The target is the Cys-tRNA(Pro)/Cys-tRNA(Cys) deacylase from Bacteroidota, or possibly one domain of it.

Target sequence: MKKTNAIRLLEQKKIPFDLITYTYNSDNLNVEQIAKDNHLELHQIYKTLVVQGDKTGLLVALVPGNQSLSLKKLAAISGNKKVSMVAVKDLQRHTGYIRGGCSPFGMKKQYATYVSKEAKDLEIMYVNAGVRGLLVGGKPSELCAAIDVEWSELI

Starting binder sequence: MNPEVERAIRIIERLENFYEQELQFGVRASREIRRRKRRLFREAVRLLRRYGRDRRIRRLVRRLRRRYRVRDFRRLAYVLDQSQ

Co-folded model of the target and the binder:
């Protein structure tokens, strides 16, 4: 398997992680199917979302698969008046990843990254590994040590 | 502004946010989130019932029932705000 930038970063920083594959099917794939097929709980899978802050520029937020990001809460903690979702068409040029394969690790540029505080209670959290069909899992404190994160109320 | 219209606008904005997050993430949202979206949409439609003669509102609601589109959410919020 070719290594993604996310995997290269984690290996470079000697972060322990596991890999999980799943079949990416854009027609009907939902996060429940990913969890079920891999014997995971929904709240263990964290979505990597990229937003634009009106004062800060781009930010990254990690939220549980069974929850939605609160844009209002993110704006307040990040010092923005307003934040908005980055358009899918712009995702690759800012991060190096396409939708469905966006990892918080190994982006083209380092962005301020916020993780929903619930992750601290997990033994293992999973995020995309930088390509459709691949997750990387690890202990939250160890996995997130690969980048500077702020643990926050995001949901 | 009419309190029911204010509430409808807030619900519409929440629905837009759900849609945009699902679109960027690239995997359909969980069943629980999809259920919340349906409940919120029904509530918004119920609050907008008094505007049933406004053709723009009817058209936008009809389109959103078929398929979520960001521009339709934004347009609906704009039309509601202007109808005050």
């Amino acid at each position: 398997m070719k290594k993604t930038n996310a995997i290269r970063l984690l290996e470079q920083k000697k972060i322990p992680f596991d890999l999980i594959t799943y079949t990416y099917n854009s027609d009907n794939l939902n996060v429940e199917q990913i969890a079920k097929d891999n014997h995971l709980e929904l709240h263990q899978i964290y979505k990597t979302l990229v937003v634009q802050g009106d004062k800060t520029g781009l930010l990254v937020a990690l939220v549980p698969g069974n929850q939605s990001l609160s844009l209002k809460k993110l704006a307040a903690i990040s010092g923005n008046k307003k934040v908005s979702m980055v358009a899918v068409k712009d995702l690759q040029r800012h991060t190096g990843y396409i939708r469905g394969g966006c990892s918080p690790f190994g982006m083209k540029k380092q962005y301020a990254t916020y993780v929903s505080k619930e992750a601290k209670d997990l033994e293992i959290m999973y995020v995309n590994a930088g390509v459709r069909g691949l997750l990387v899992g690890g202990k939250p404190s160890e996995l997130c040590a690969a980048i500077d994160v702020e643990w926050s109320e995001l949901i | 502004m009419n309190p029911e219209v204010e509430r409808a606008i807030r619900i519409i904005e929440r629905l837009e946010n759900f849609y945009e997050q699902e679109l960027q993430f690239g995997v359909r949202a969980s069943r629980e989130i999809r259920r919340r979206k349906r409940r919120l949409f029904r509530e918004a439609v119920r609050l907008l019932r008094r505007y049933g003669r406004d053709r723009r509102i009817r058209r936008l609601v009809r389109r959103l029932r078929r398929r979520y589109r960001v521009r339709d959410f934004r347009r609906l919020a704009y039309v509601l705000d202007q109808s005050q």

Every structure and binding outcome described here is a computational prediction, not a measurement.

## Variant 1: Gln24Asn/Ile33Ala

Binder Gln24, in helix 1, hydrogen-bonds to the backbone of target Val50 and Val86 and lies against Val50, Met85 and Leu91. Binder Ile33, in helix 2, contacts target Asn66 and Gln67. For binding, Gln24Asn/Ile33Ala is predicted to be roughly neutral, and the starting design remains the running best. Asn24 touches target Met85 and Val88 but loses the hydrogen bonds, probably through shorter reach, while Ala33 makes no stable contact. The contacts do not explain why these losses cost so little.

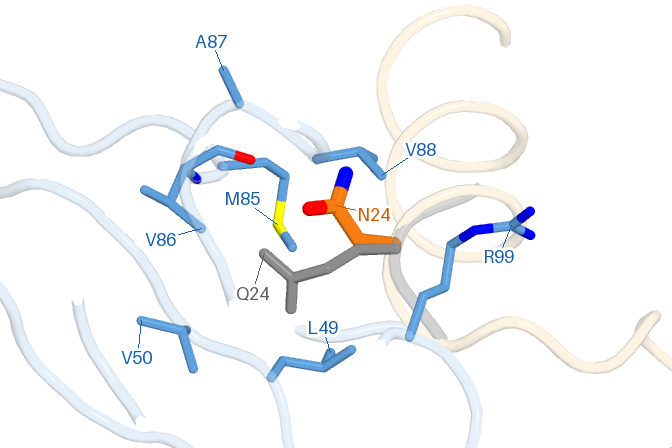
Gln24Asn near target Val50, Met85, Val86 and Val88, with the old side chain gray, the new one orange and target residues blue. Each close-up shows one of several predicted models, with close polar atoms joined by dashes; only those that persist from model to model count as bonds in the text.

## Variant 2: Leu23Ala/Gln24Arg

Binder Leu23, in helix 1, rests on target Val88 and hydrogen-bonds through its backbone to Arg99; neighboring Gln24 bonds to the target backbone. In the model, Leu23Ala/Gln24Arg renders the binder much less sticky, and no reliable pose emerges. A long, charged arginine may fit poorly among the nonpolar residues around position 24, but either edit could be responsible.

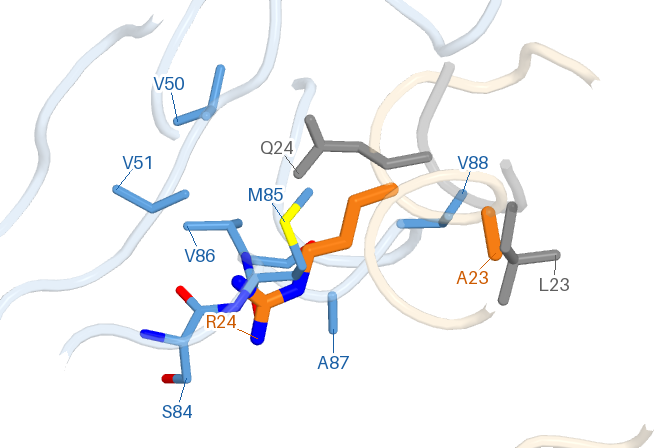
Leu23Ala/Gln24Arg laid onto the earlier pose, near target Val50, Met85, Val86 and Val88.

## Variant 3: Asn17Tyr/Ser30Asp

Binder Asn17, in helix 1, contacts target Leu71, while Ser30, in the following loop, grazes target Val31, Glu32, Leu42, Gly65 and Asn66. If Asn17Tyr/Ser30Asp is applied, binding is expected to go down. Tyr17 adds contact with target Met85 and a hydrogen bond to the Leu69 backbone, but Asp30 sits close to the likewise negative target Glu32. Repulsion is a plausible cause, although neither edit is isolated.

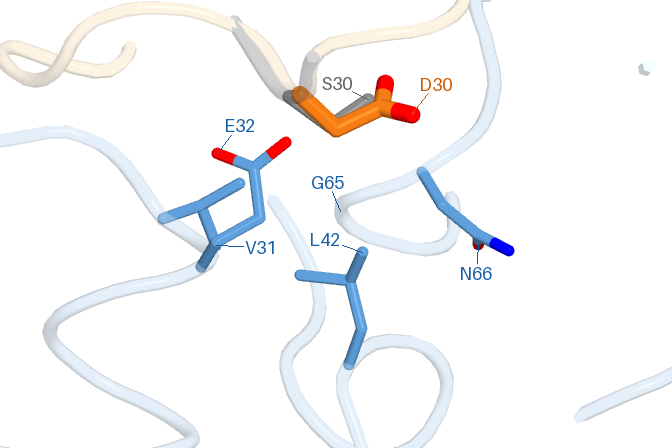
Ser30Asp near target Val31, Glu32, Leu42 and Asn66.

## Variant 4: Arg67Lys

Binder Arg67, in helix 3, has no stable contact with the target. For predicted binding, Arg67Lys is beneficial, and this variant becomes the running best. Lys67 keeps the positive charge and also stays off the interface, so the contacts do not account for the gain.

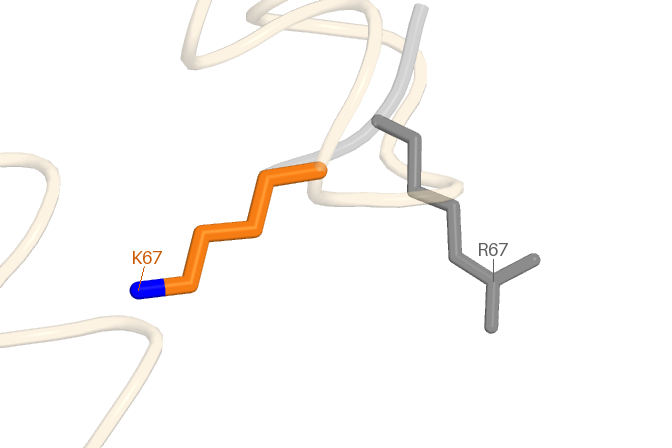
Arg67Lys with the old binder laid onto the new pose and no target residue close enough to draw.

## Variant 5: Gln21Ser/Phe25Leu

Both positions lie in binder helix 1. Gln21 lies against target Leu49, Leu69 and Met85 and hydrogen-bonds to Ser68 and the Leu69 backbone; Phe25 contacts target Val31 and Lys47 and forms a backbone hydrogen bond with Gly100. Gln21Ser/Phe25Leu renders the modelled binder less sticky. Ser21 only brushes target Leu49 and Met85, apparently too short to keep the hydrogen bonds. Leu25 touches target Lys47 and Leu49, and the Gly100 bond passes to binder Gln24. Both smaller side chains may contribute to the decline.

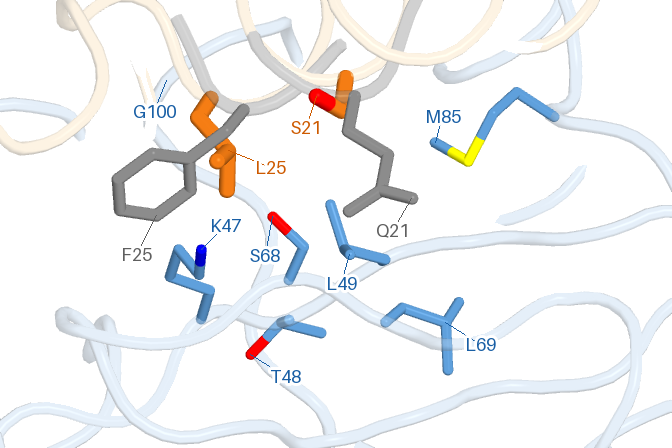
Gln21Ser/Phe25Leu near target Lys47, Leu49, Ser68, Leu69, Met85 and Gly100.

## Variant 6: Phe18Tyr/Arg28Ser

Binder Phe18, in helix 1, rests on target Ser68. Binder Arg28, in the loop, contacts target Asn30 and makes backbone-to-backbone hydrogen bonds with Leu29 and Val31. With Phe18Tyr/Arg28Ser applied, predicted binding stays about flat, and the edits are not kept. All these contacts persist, probably because tyrosine retains the ring and backbone pairing does not require an arginine side chain.

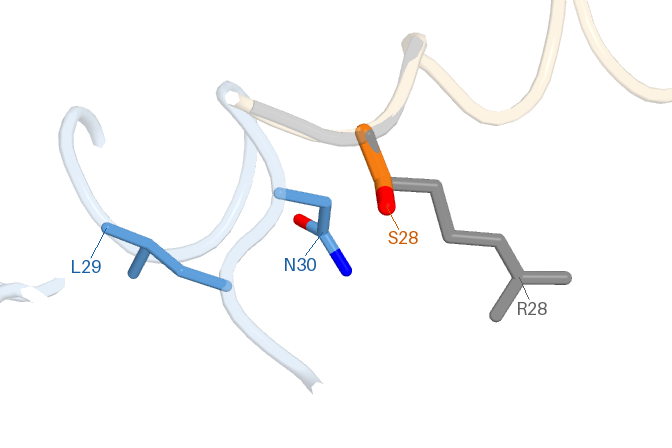
Arg28Ser beside target Leu29 and Asn30.

## Variant 7: Leu23Lys

In the running best, binder Leu23 hydrogen-bonds through its backbone to target Arg99. For binding, Leu23Lys is computed to be about neutral and is not carried forward. Lys23 loses that bond but lies against target Val88, where its hydrocarbon stem may substitute for leucine.

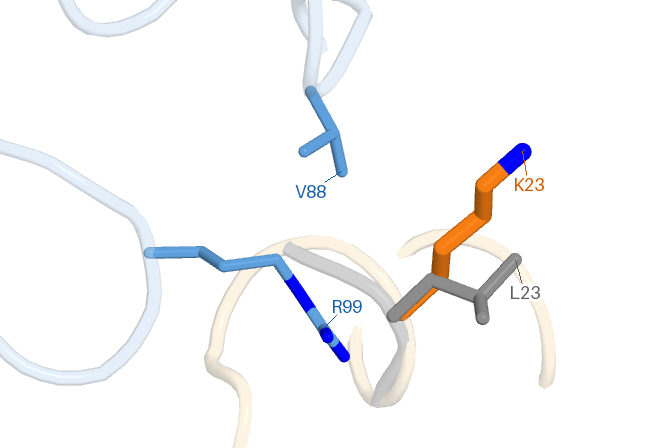
Leu23Lys near target Val88 and Arg99.

## Variant 8: Gly26Ile/Ala29Ile

In the binder loop, the Gly26 backbone hydrogen-bonds to target Tyr24, and Ala29 lightly touches target Asn30, Val31 and Glu32. Gly26Ile/Ala29Ile is predicted to render the binder far less sticky, leaving no dependable pose. Branched side chains may crowd this loop, or it may need a backbone geometry that glycine allows; the edits cannot be separated.

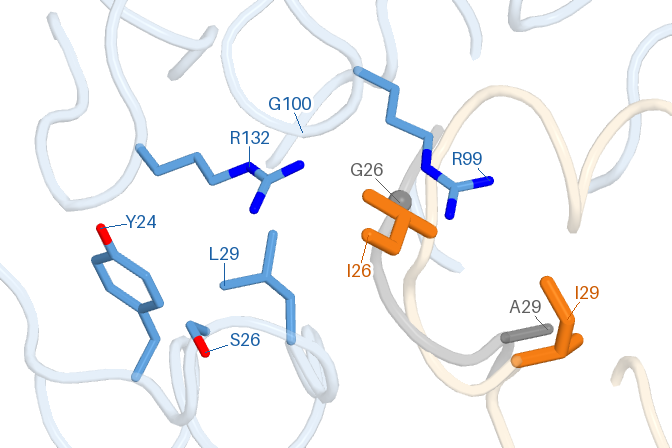
Gly26Ile/Ala29Ile near target Tyr24, Leu29, Arg99 and Gly100.

## Variant 9: Glu20Gly

Binder Glu20, in helix 1, leans on target Met85. If Glu20Gly is applied, binding is expected to stay roughly level, so the running best stands. Gly20 hardly reaches target Met85, suggesting that the glutamate contact contributes little.

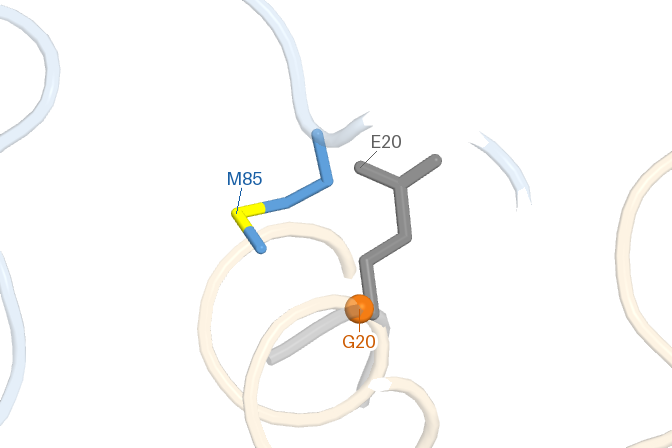
Glu20Gly beside target Met85.

## Variant 10: Leu23Trp/Ile33His

Binder Leu23 makes its backbone bond to target Arg99, and binder Ile33 contacts target Asn66 and Gln67. For predicted binding, Leu23Trp/Ile33His is essentially neutral and is not retained. Trp23 keeps the bond and lies against target Val88 and Arg99, while His33 adds a hydrogen bond to target Ser68. Binder Phe18 loses its own contact with that serine, which may offset the additions. Both positions appear to have room for a ring.

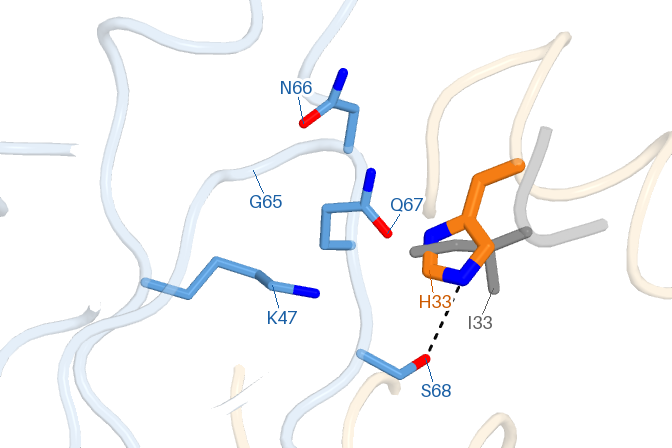
Ile33His near target Asn66, Gln67 and Ser68.

## Variant 11: Tyr19His/Tyr68Leu

Neither binder Tyr19, in helix 1, nor Tyr68, in helix 3, contacts the target consistently. Tyr19His/Tyr68Leu renders the binder stickier in the prediction, and both edits join Lys67 in the running best. The new residues also lack stable target contacts. An effect on the binder's own fold is possible, but the interface offers no explanation, and neither edit can be credited alone.

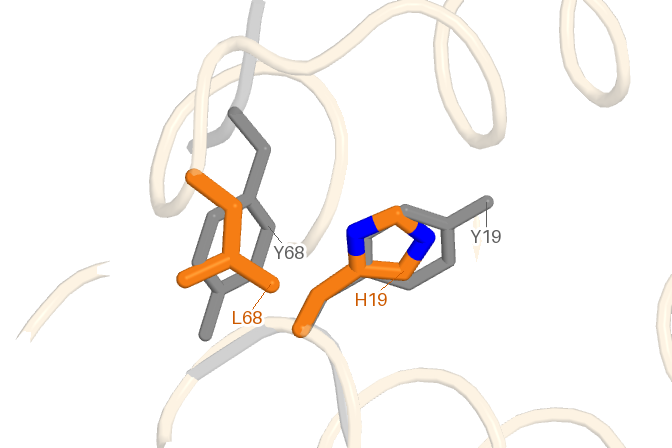
Tyr19His/Tyr68Leu, with no target residue close enough to draw.

## Variant 12: Phe18Tyr/Gln24Arg

Binder Phe18 contacts target Ser68, and binder Gln24 bonds to the backbone of target Val50 and Val86 beside Met85 and Leu91. With Phe18Tyr/Gln24Arg applied, predicted binding falls steeply, and no trustworthy pose is found. Tyr18 is tolerated in variant 6, whereas both variants containing Arg24 lose their pose. Arginine is therefore the likelier cause, perhaps because its bulk and charge do not suit a site that accepts neutral amides.

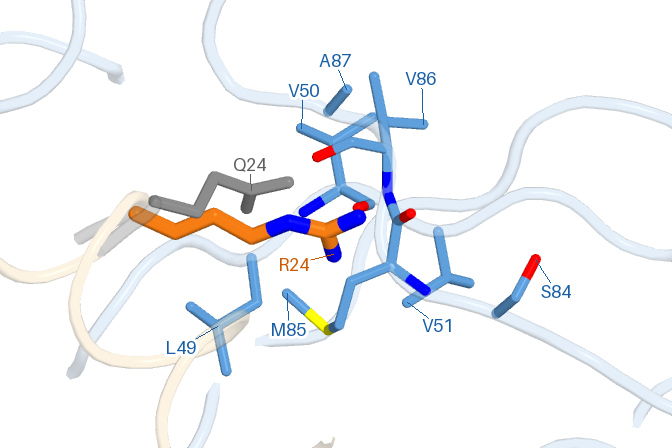
Gln24Arg laid onto the earlier pose, near target Leu49, Val50, Met85 and Val86.

## Variant 13: Leu23Ala/Ser30Pro

Binder Leu23 now only grazes target Val88 and Arg99, and binder Ser30 lightly touches the patch around target Glu32 and Leu42. For binding, Leu23Ala/Ser30Pro is predicted to be strongly detrimental. Ala23 makes a backbone bond to target Arg99, and Pro30 presses on target Val31, Glu32 and Leu42. However, binder Gln21 loses its hydrogen bond to target Ser68, and binder Arg34 its salt bridge with target Glu32. Proline may distort the loop, although the shortened side chain at 23 could also be responsible.

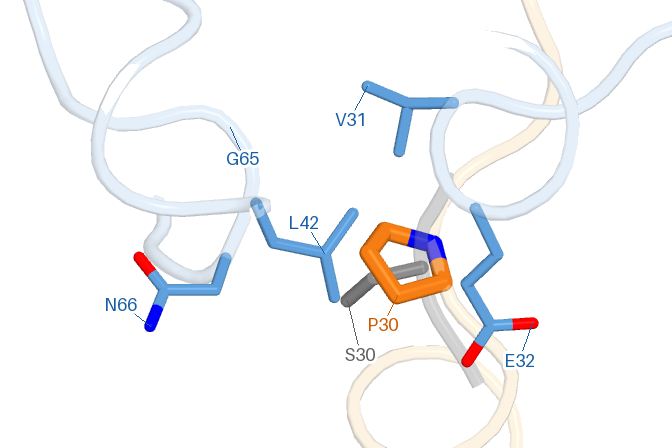
Ser30Pro near target Val31, Glu32 and Leu42.

## Variant 14: Phe25Leu/Ser30Pro

Binder Phe25 lies on target Lys47 and pairs its backbone with Gly100, while binder Ser30 sits loosely beside target Glu32 and Leu42. In the model, Phe25Leu/Ser30Pro renders the binder less sticky. Leu25 contacts target Lys47 and Leu49 without the Gly100 bond, and Pro30 contacts target Glu32 and Leu42. As in variant 5, which also carries Leu25, binder Gly26 loses its bond to target Tyr24. The aromatic ring may help position the loop, though proline could share the blame.

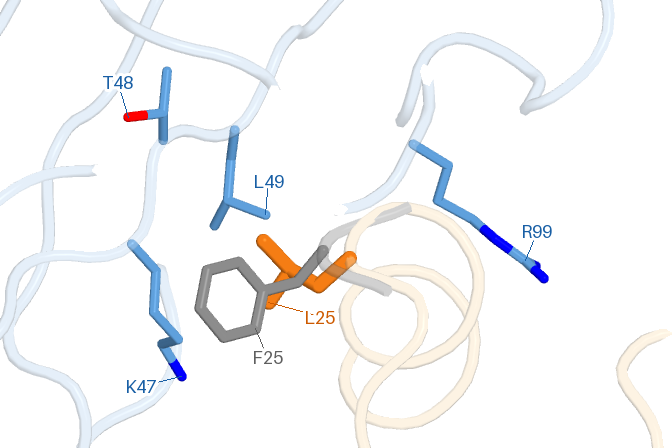
Phe25Leu near target Lys47, Thr48, Leu49 and Arg99.

## Variant 15: Glu32Tyr/Ile33Arg

In helix 2, binder Glu32 just brushes the target's own Glu32, and binder Ile33 contacts target Gln67. If Glu32Tyr/Ile33Arg is applied, binding is expected to drop sharply. Tyr32 makes no stable contact. Arg33 bonds to the target Gly65 backbone and forms a salt bridge with target Glu32, while binder Arg34 loses that bridge and binder Gln21 its bond to target Ser68. The new arginine may simply displace an existing partner, but this hardly explains so large a decline.

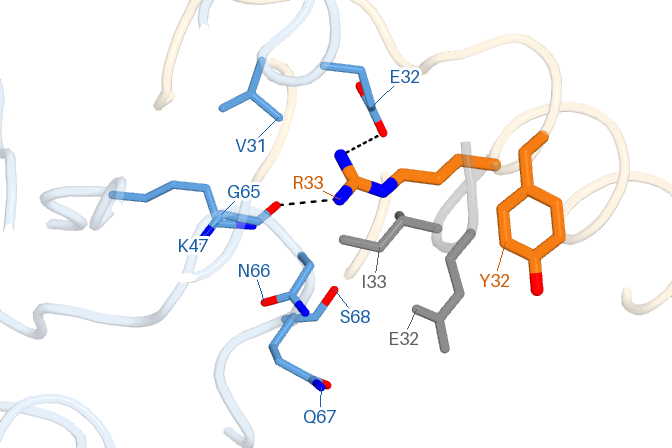
Glu32Tyr/Ile33Arg near target Glu32, Gly65, Asn66 and Gln67.

## Variant 16: Gln21Arg/Val27Leu

Binder Gln21 hydrogen-bonds to target Ser68 and Leu69, and binder Val27, in the loop, nestles against target Leu29, Asn30, Val31 and Ile34. For predicted binding, Gln21Arg/Val27Leu is highly detrimental. The pose shifts, leaving Arg21 skimming target Thr21 and Leu27 against target Leu19. One or both larger side chains probably fail to fit their original sites.

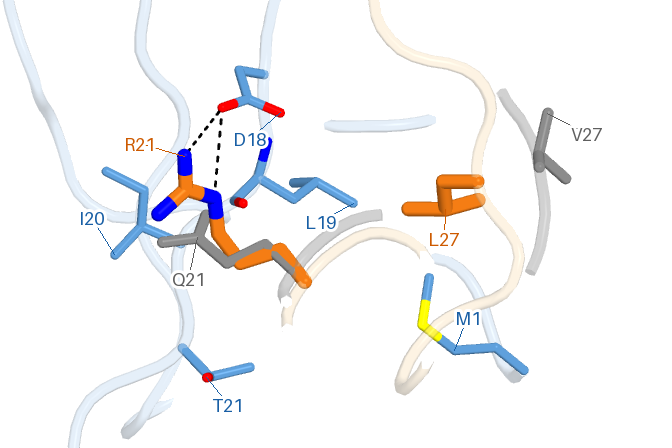
Gln21Arg/Val27Leu with the old binder laid onto the new pose, near target Leu19 and Thr21.

## Variant 17: Leu23Ala

Binder Leu23 makes only glancing contact with target Val88 and Arg99. Leu23Ala is computed to render the binder much less sticky. Ala23 forms a backbone bond to target Arg99, and binder Gln21 trades its hydrogen bond with target Ser68 for simple packing, changes that seem small for the effect. Since lysine and tryptophan are tolerated here, the position probably needs bulk near target Val88. This edit could also account for much of the loss in variants 2 and 13.

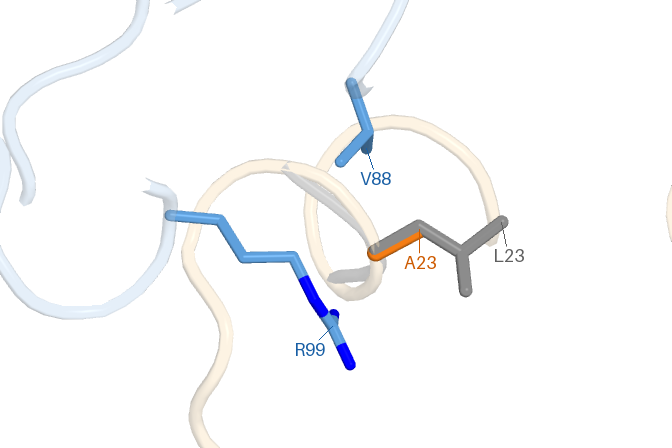
Leu23Ala near target Val88 and Arg99.

## Variant 18: Glu20Arg/Gln21Asn

Binder Glu20 contacts target Met85, and binder Gln21 lies against target Leu49, Leu69 and Met85 while bonding to Ser68 and the Leu69 backbone. With Glu20Arg/Gln21Asn applied, predicted binding goes down greatly, and no reliable pose remains. Asparagine may be too short to replace glutamine, consistent with the decline in every variant that alters position 21. The charge reversal at position 20 may also contribute.

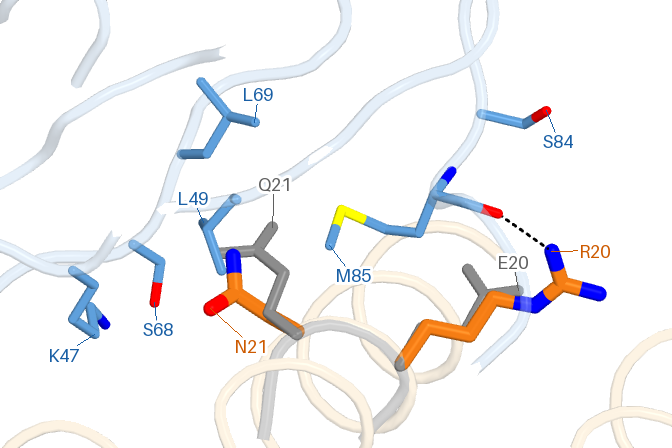
Glu20Arg/Gln21Asn near target Leu49, Ser68, Leu69 and Met85.

## Final design

The best design overall is variant 11, which carries Tyr19His/Arg67Lys/Tyr68Leu. It has a confidently modelled interface and is predicted to bind far better than the starting design, although none of the edited residues contacts the target steadily.

Final binder sequence: MNPEVERAIRIIERLENFHEQELQFGVRASREIRRRKRRLFREAVRLLRRYGRDRRIRRLVRRLRRKLRVRDFRRLAYVLDQSQ

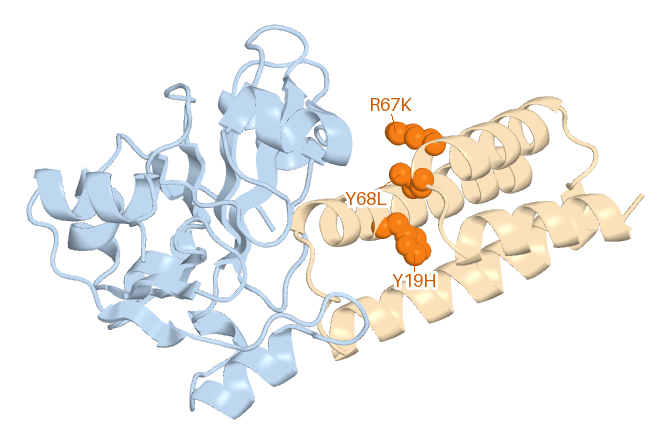
The final complex, with the target pale blue, the binder pale orange and side chains that differ from the start as orange spheres.

## What the target favors

The predictions favor preserving the end of binder helix 1 and the following loop. They prefer glutamine at 21, reaching target Ser68 and Leu69, and a sizable side chain at 23 near target Val88. A neutral amide suits position 24 beside target Met85, and phenylalanine suits 25 against target Lys47. In the loop, they favor small residues at 26, 29 and 30, valine at 27 against target Val31 and Ile34, and backbone pairing at 28. Binder Arg34 supplies a salt bridge to target Glu32. Positions 18, 20, 28 and 33 tolerate some substitutions.

The clearest edit to avoid is alanine at 23, followed by arginine at 24. On the evidence of paired edits only, the predictions also disfavor replacing Gln21 or Phe25, enlarging loop residues 26, 27 and 29, placing aspartate or proline at 30, and combining Tyr32 with Arg33. Added contacts alone do not improve predicted binding here; the gains come from edits that leave the existing interface largely intact.